User: What surface does this nanobody cover on its target, an MmcQ/YjbR family DNA-binding protein from Oxalobacteraceae?

Target: MKIQQAKALCRSLPGATEDVKWESTLVFSVGGKMFAATDNGHHARRLSLKVDDDLFLGLTGRDGIIPAPYLARAKWIRIEDIQTVSDAELIDLIKRAHQLILHKLSKKLQREILGDAQA

Starting nanobody: DVQLVESGGGLVQAGGSLRLSCAASGFTISDYAMYWGRQAPGKGREWVSGITWYDGITAYASSVKGRFTISRDNAKNTLYLQMNNLKPEDTALYYCAKNGGSKGDYRAYWGQGTQVTVSS

Predicted complex (target, then binder):
Amino acid sequence: MKIQQAKALCRSLPGATEDVKWESTLVFSVGGKMFAATDNGHHARRLSLKVDDDLFLGLTGRDGIIPAPYLARAKWIRIEDIQTVSDAELIDLIKRAHQLILHKLSKKLQREILGDAQA
Amino acid sequence: DVQLVESGGGLVQAGGSLRLSCAASGFTISDYAMYWGRQAPGKGREWVSGITWYDGITAYASSVKGRFTISRDNAKNTLYLQMNNLKPEDTALYYCAKNGGSKGDYRAYWGQGTQVTVSS
């Protein structure tokens, strides 16, 4: 998967917003909390993601995946080149990152993002 | 006012195809990320496929990639989901949704949905 496809996935997840931080980092958030980050540009290769706490050690043991700089204590990984990860795994990692952050939001905010049509 | 109206659902045999439509009004669909979601009976909502503003780059959930195709017709302000090789597990209420633009509005707007039922 190329970076523009990964960005499109992030942008289309429920309630996702984006911002450029620190001059050159494109950050994807839900409810004001980050779930993914990459270099701002069409040729970026790396992607940082929130992951499950219990998957962190296993994921960072793989070649090309490291603890994300400044975010390792929060259990973020950095994939140095997303083209080395299968499309299916990358899609699932991105969706899971979004879900992990979404579930930390207040129940009211979760309903605003996911919709209220269940009543 | 933002409105999204889904259509094209129905009963279909496994292996069959359906094309869903989402007519949008009150905004220009190419200015926003748009997505299809679904909700199966007794399950939570699942994001299925999305398309981003302007360049129309598409994304798919792993469970539908290669079988479903999201597209849009900007002249008709309409979003589509072509669903091929349908399976019983695809049975759900399908809804289209508008995400926010590039800045700040995180609230989803979605239609009432259209029911898709896949018989084995």
């Amino acid at each position: 998967m190329k970076i523009q496809q990964a960005k499109a996935l992030c942008r289309s997840l429920p309630g996702a917003t984006e911002d450029v931080k620190w001059e050159s980092t494109l950050v994807f958030s839900v409810g004001g909390k980050m779930f993914a980050a990459t270099d701002n540009g069409h040729h970026a290769r790396r992607l940082s993601l929130k992951v499950d706490d219990d998957l962190f050690l296993g994921l960072t043991g793989r070649d090309g995946i490291i603890p994300a700089p400044y975010l390792a204590r929060a259990k973020w990984i950095r994939i140095e080149d997303i083209q080395t990860v299968s499309d299916a795994e990358l899609i699932d990692l991105i969706k899971r990152a979004h879900q992990l952050i979404l579930h930390k939001l207040s129940k009211k905010l979760q309903r605003e993002i996911l919709g209220d049509a269940q009543a | 006012d933002v409105q999204l109206v889904e259509s094209g659902g129905g009963l279909v045999q496994a292996g069959g195809s359906l094309r869903l439509s989402c007519a949008a009004s009150g905004f220009t669909i190419s200015d926003y990320a748009m997505y299809w979601g679904r909700q199966a009976p007794g399950k939570g909502r699942e994001w299925v496929s999305g398309i981003t503003w302007y360049d129309g780059i598409t994304a798919y959930a792993s469970s539908v990639k290669g079988r479903f195709t999201i597209s849009r017709d900007n002249a008709k302000n309409t979003l589509y989901l072509q669903m091929n090789n349908l399976k019983p597990e695809d049975t759900a209420l399908y809804y289209c949704a508008k995400n926010g633009g590039s800045k700040g509005d995180y609230r989803a707007y979605w239609g009432q949905g259209t029911q898709v039922t896949v018989s084995s």

Advisor: It covers the target's first helix, the following loop and parts of the later helices. With each chain numbered sequentially, binder Trp47 lies against target Leu9, Ser12, Leu13, Pro14 and Lys95, while binder Asn99 hydrogen-bonds to the target backbone at Arg11, Leu13 and Gly15. All structures and outcomes here are computed, with nothing measured in a lab. Each candidate is compared with the template, the best design so far.

User: What do G100P and G104D do together in CDR3?

Advisor: The modelled interaction gets much stronger, and this candidate becomes the template. Binder Gly100 has no lasting contact, whereas Pro100 rests against target Gly15 and Thr17 and may also stiffen CDR3. Binder Asp104 finds no steady partner, while Tyr106 gains contact with target Gly31 and Gly32. This pair alone cannot show which mutation matters.

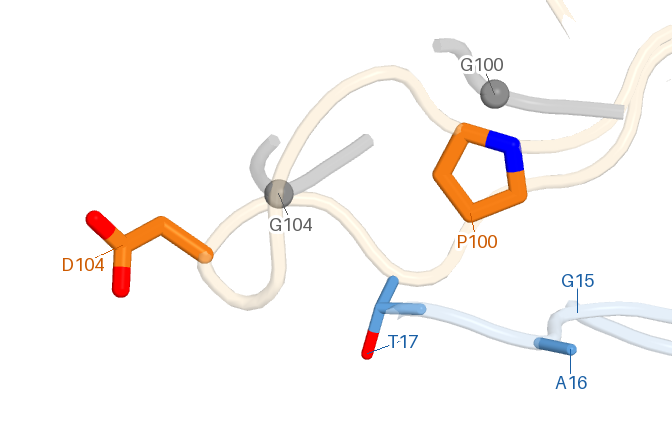
G100P and G104D near target Gly15, Ala16 and Thr17, with old side chains gray, new ones orange and target residues blue. Only one of the repeated predictions is pictured each time, with dashes for its possible hydrogen bonds; the text goes by what most predictions agree on, which may be fewer bonds.

User: What about Y35S in CDR1 with T52Y in CDR2?

Advisor: The predicted effect is strongly negative. In the template, binder Tyr35 meets target Pro14, and binder Thr52 meets target Ala8 and Arg11. The candidate cannot be placed reliably, so lost packing at 35 and crowding at 52 are only possibilities.

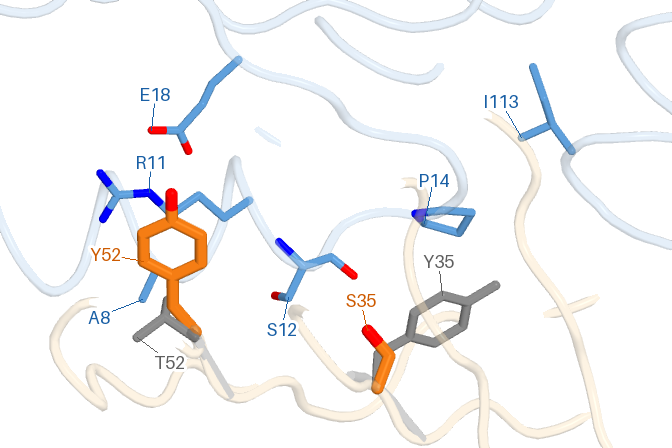
Y35S and T52Y laid onto the template's pose, near target Ala8, Arg11 and Pro14.

User: And T52V with A108V?

Advisor: The predicted effect is positive, and both mutations join the template. Binder Val52 keeps threonine's contacts with target Ala8 and Arg11. In CDR3, where alanine only grazes the surface, Val108 sits against target Ile113 and forms a backbone-to-backbone hydrogen bond with target Glu112. Better nonpolar packing at either site could contribute.

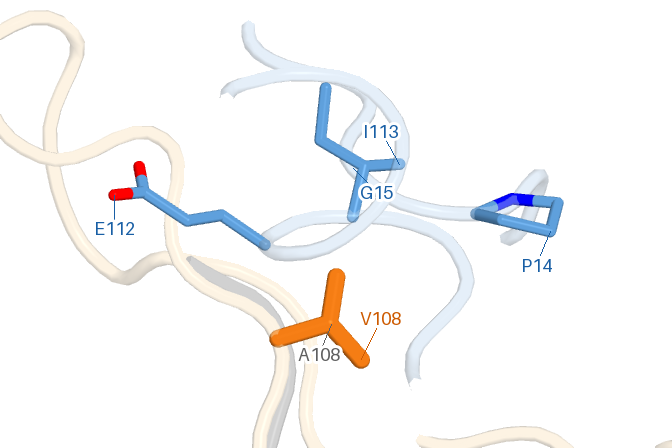
A108V beside target Glu112 and Ile113.

User: How does V108T fare?

Advisor: The modelled interaction becomes much weaker. Binder Thr108 hydrogen-bonds to the backbone of target Ile113, but gives up valine's packing there and the bond to target Glu112. The two side chains are similar in size, which suggests that nonpolar character matters here.

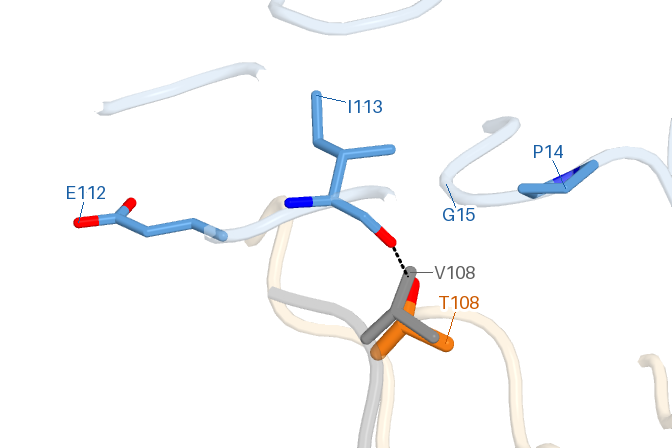
V108T beside target Glu112 and Ile113.

User: What happens with I51M and P100F?

Advisor: This pair has a large negative predicted effect, leaving no trustworthy pose. Ile51 in CDR2 hardly reaches target Ser12, while binder Pro100 fits against target Gly15 and Thr17. Phenylalanine may be too bulky there, but methionine could also disturb the nanobody.

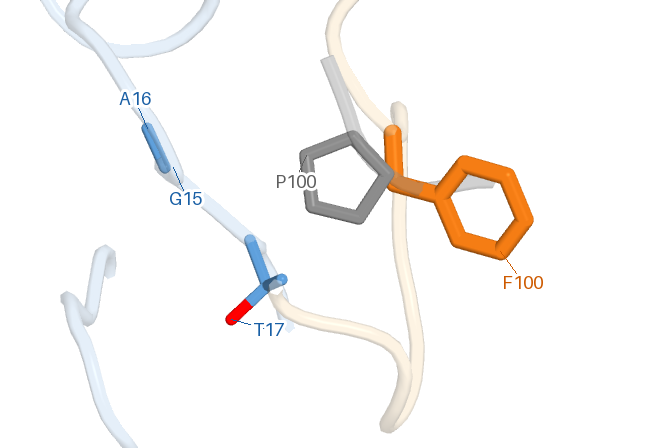
P100F near target Gly15, Ala16 and Thr17.

User: And V52W with P100Q?

Advisor: The modelled interaction is far weaker, and its geometry is uncertain. Tryptophan may not fit where binder Val52 meets target Ala8 and Arg11, and glutamine removes the proline ring facing the target loop. Either could be responsible.

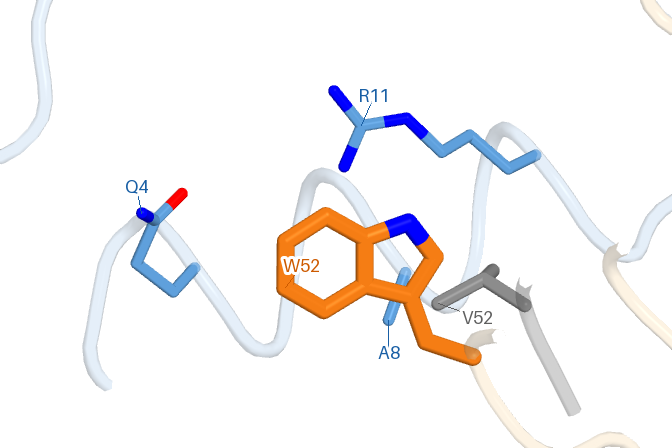
V52W near target Gln4, Ala8 and Arg11.

User: What does Y54K do in CDR2?

Advisor: It makes the modelled interaction much stronger and enters the template. Neither tyrosine nor lysine holds a steady target contact, so direct contacts do not explain this. Elsewhere, binder Ala33, Val52 and Trp53 gain contacts with target Arg11, Ser12 and Lys7, respectively, perhaps because the loops settle differently against the helix.

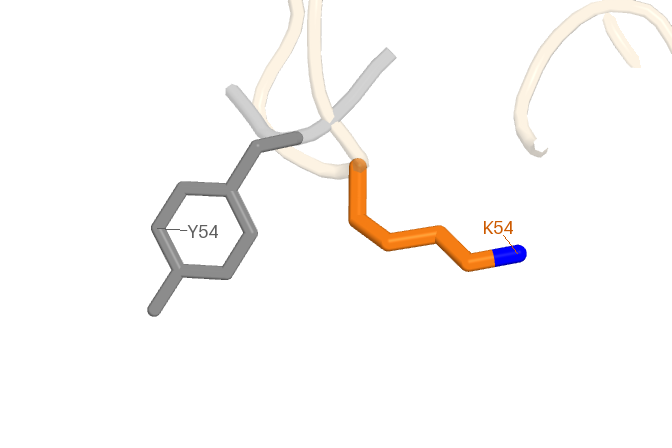
Y54K, with no target residue close enough to draw.

User: How about A33S with V52T?

Advisor: The predicted effect is negative. Ser33 in CDR1 only brushes target Arg11, and binder Thr52 keeps target Ala8 and Arg11 but loses Ser12. Binder Trp53 also loses contacts. Both mutations add hydroxyls where nonpolar groups may fit better, though their effects cannot be separated.

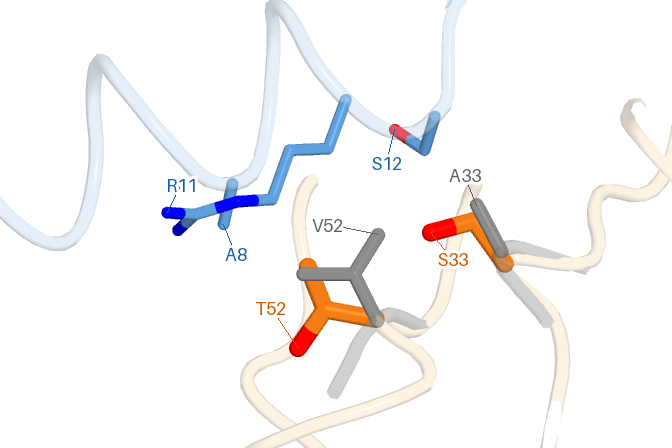
A33S and V52T near target Ala8, Arg11 and Ser12.

User: And A59V with R107Y?

Advisor: The modelled interaction weakens sharply. Val59 in CDR2 keeps target Leu9 and adds Ala8, while binder position 107 stays at the fringe of target Glu112. Binder Ile57 gains contacts along the first helix as Val52 and Trp53 lose some, so CDR2 may be shifting, but the cause is unresolved.

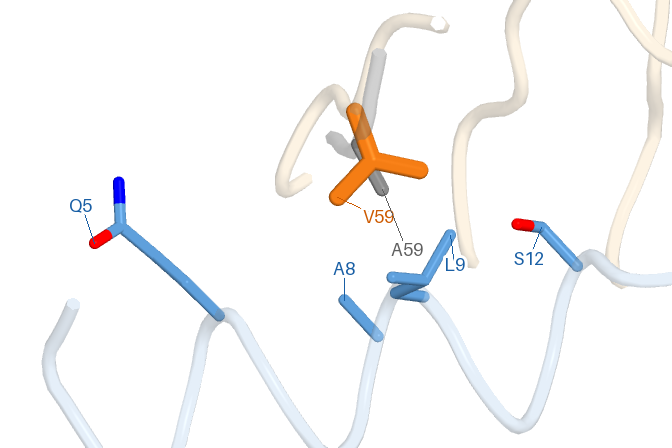
A59V near target Ala8 and Leu9.

User: What comes of V108L?

Advisor: A strongly negative predicted effect. Binder Leu108 touches target Pro14 as well as Ile113, but the backbone bond to target Glu112 disappears, as does binder Arg45's packing against target Leu114. The longer side chain may push the backbones out of register.

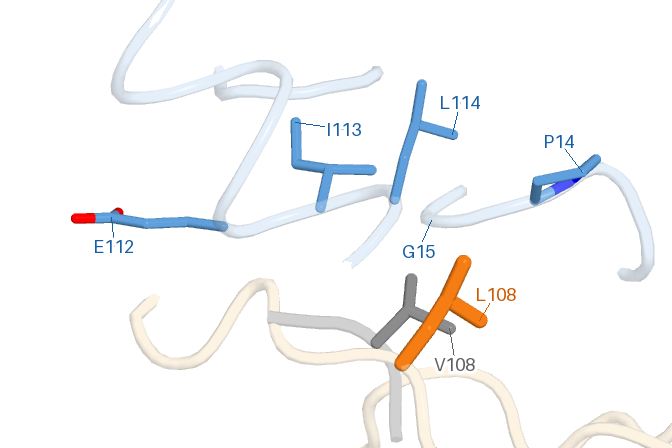
V108L among target Pro14, Glu112, Ile113 and Leu114.

User: What about A33E and M34S in CDR1?

Advisor: Together they greatly weaken the modelled interaction. Binder Glu33 still touches target Arg11, but forms no salt bridge despite the opposite charge. Binder position 34 scarcely reaches target Ser12 either way. It usually points into the nanobody's core, so serine might undermine the loop's support.

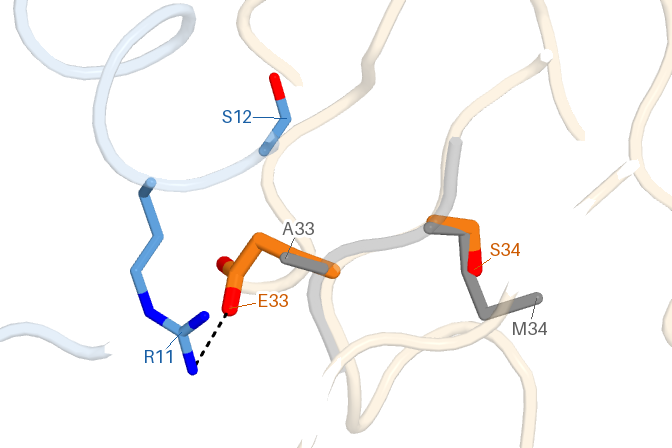
A33E and M34S near target Arg11 and Ser12.

User: What if P100G restores the glycine?

Advisor: The predicted effect is large and negative. Binder Gly100 loses proline's packing against target Gly15 and Thr17, along with the backbone hydrogen bond to target Arg11 present in this template. Because binder Asp104 stays, this isolates the proline's value, which probably combines shape and rigidity.

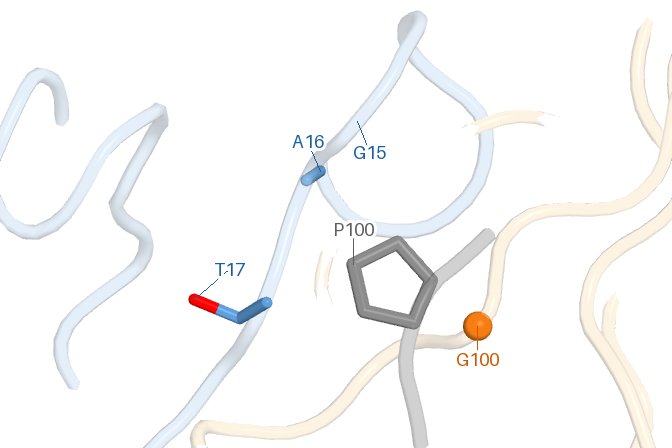
P100G near target Gly15, Ala16 and Thr17.

User: And W53G in CDR2?

Advisor: The modelled interaction is essentially unchanged, and the template keeps tryptophan. Binder Trp53 touches target Lys7, Ala8 and Glu18, hydrogen-bonding to the last, while glycine holds none of these. Those contacts apparently add little overall, so their loss is a poor explanation for other candidates' setbacks.

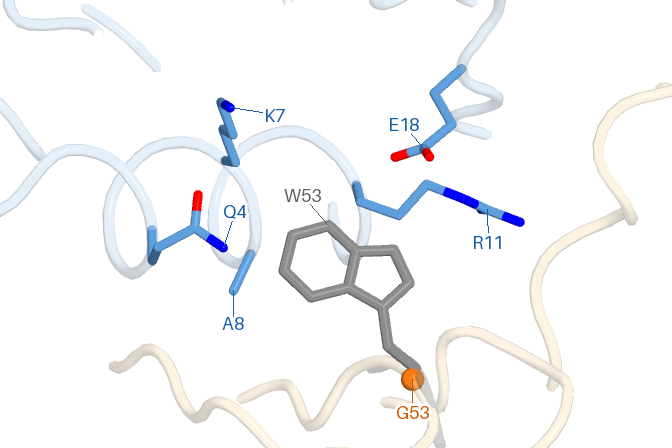
W53G near target Lys7, Ala8 and Glu18.

User: How does G50D fare?

Advisor: The modelled interaction gets much weaker, with no dependable placement. Gly50 in CDR2 lies just within reach of target Ser12, where there may be no room to bury a charged side chain.

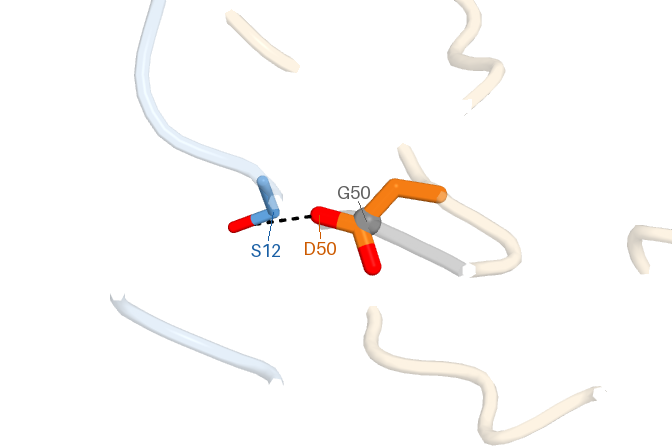
G50D beside target Ser12.

User: And A33K with G50K?

Advisor: The predicted effect is strongly negative, and the pose is again unresolved. Long, charged side chains replace small ones facing target Arg11 and Ser12. Crowding would fit both charges tried at binder position 50, although binder Lys33 could also repel target Arg11.

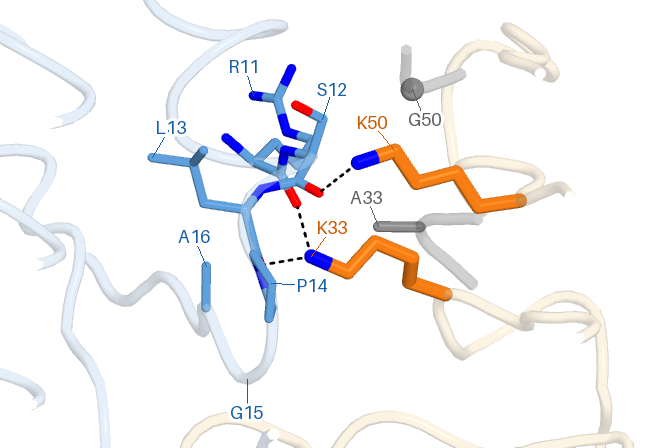
A33K and G50K along target Arg11 to Ala16.

User: What do Y106R and V108I do?

Advisor: They weaken the modelled interaction. Binder Arg106 keeps target Gly31 but loses tyrosine's contacts with target Gly32 and Leu109. Binder Ile108 spreads onto target Pro14 and Gly15, and its backbone bond moves from target Glu112 to Ile113. Either change could account for the decline.

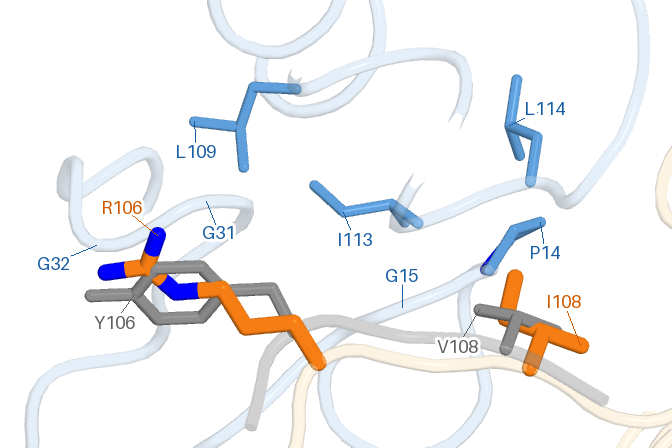
Y106R and V108I near target Pro14, Gly31, Leu109 and Ile113.

User: How about N99Q in CDR3?

Advisor: Its predicted effect is negative. Like asparagine, binder Gln99 hydrogen-bonds to the backbone of target Arg11, Ser12, Leu13 and Gly15, but its packing moves from Gly15 to Pro14. Binder Arg45 and Val52 also lose contacts, suggesting that the extra methylene nudges the nanobody aside.

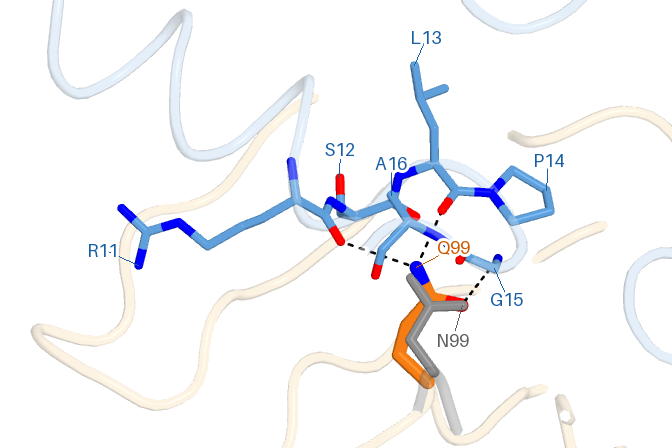
N99Q along target Arg11 to Ala16.

User: And G101R?

Advisor: The modelled interaction gets weaker. Gly101 in CDR3 skims target Arg11, whereas arginine finds no stable partner, and binder Ala33 loses its contact with that same target residue. Charge repulsion or an altered loop shape might be involved.

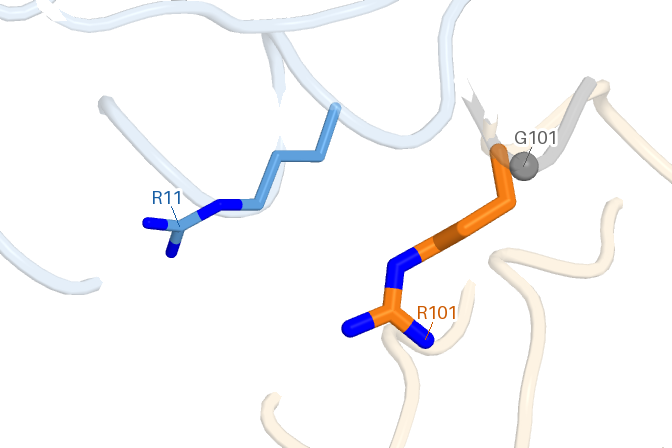
G101R near target Arg11.

User: What about N99D with K103P?

Advisor: The predicted effect is strongly negative, and no reliable pose emerges. Aspartate lacks the amide with which binder Asn99 can donate hydrogen bonds to the target backbone. Proline removes binder Lys103's salt bridge to target Asp19 and constrains CDR3. Neither mutation is tested alone.

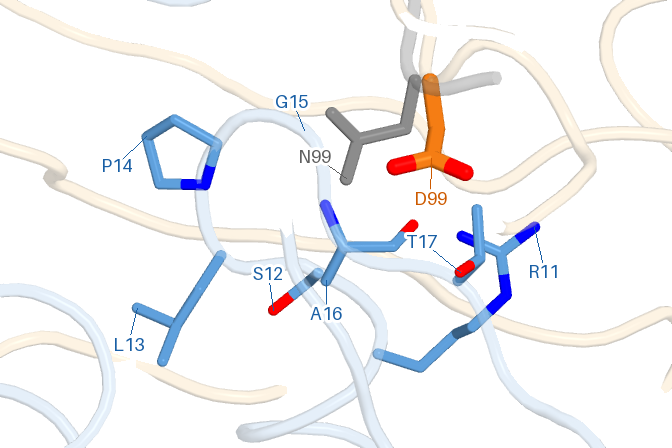
N99D laid onto the template's pose, along target Arg11 to Thr17.

User: Which design comes out best, and what does this target want?

Advisor: The best carries T52V, Y54K, G100P, G104D and A108V, with a confidently predicted interface and a much stronger modelled interaction than the start.

Its sequence is: DVQLVESGGGLVQAGGSLRLSCAASGFTISDYAMYWGRQAPGKGREWVSGIVWKDGITAYASSVKGRFTISRDNAKNTLYLQMNNLKPEDTALYYCAKNPGSKDDYRVYWGQGTQVTVSS

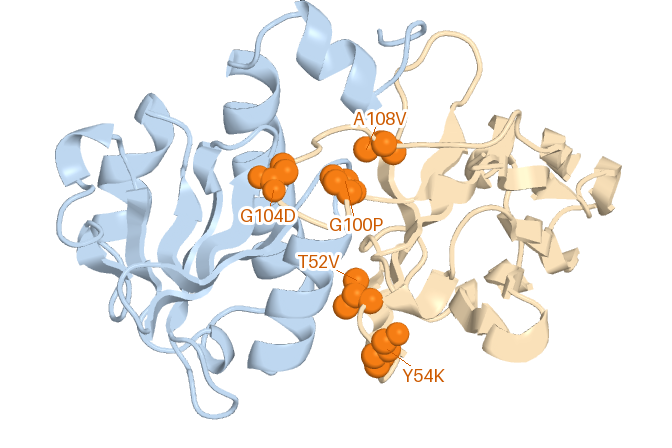
The whole final complex, with the target pale blue, the binder pale orange and side chains that differ from the start as orange spheres.

The predictions favor a close fit around target Arg11 to Thr17, with binder Asn99 offering a short amide to the backbone and Pro100 a compact, rigid ring. At binder position 108 they favor valine, which meets target Ile113 while preserving the backbone bond to target Glu112. They also prefer lysine to tyrosine at binder position 54, apparently for indirect reasons.

Facing the first helix, they favor binder Gly50 and, on evidence from paired mutations, small nonpolar Ala33 and Val52. Binder Tyr35, Trp47, Tyr106 and Trp110 supply aromatic packing, and Lys65 and Lys103 form salt bridges to target Asp87 and Asp19, though none is tested individually. Binder Trp53 appears dispensable.

The predictions argue against bulk or charge at binder positions 33 and 50, a longer side chain at 99, glycine at 100, arginine at 101, and a polar or larger residue at 108.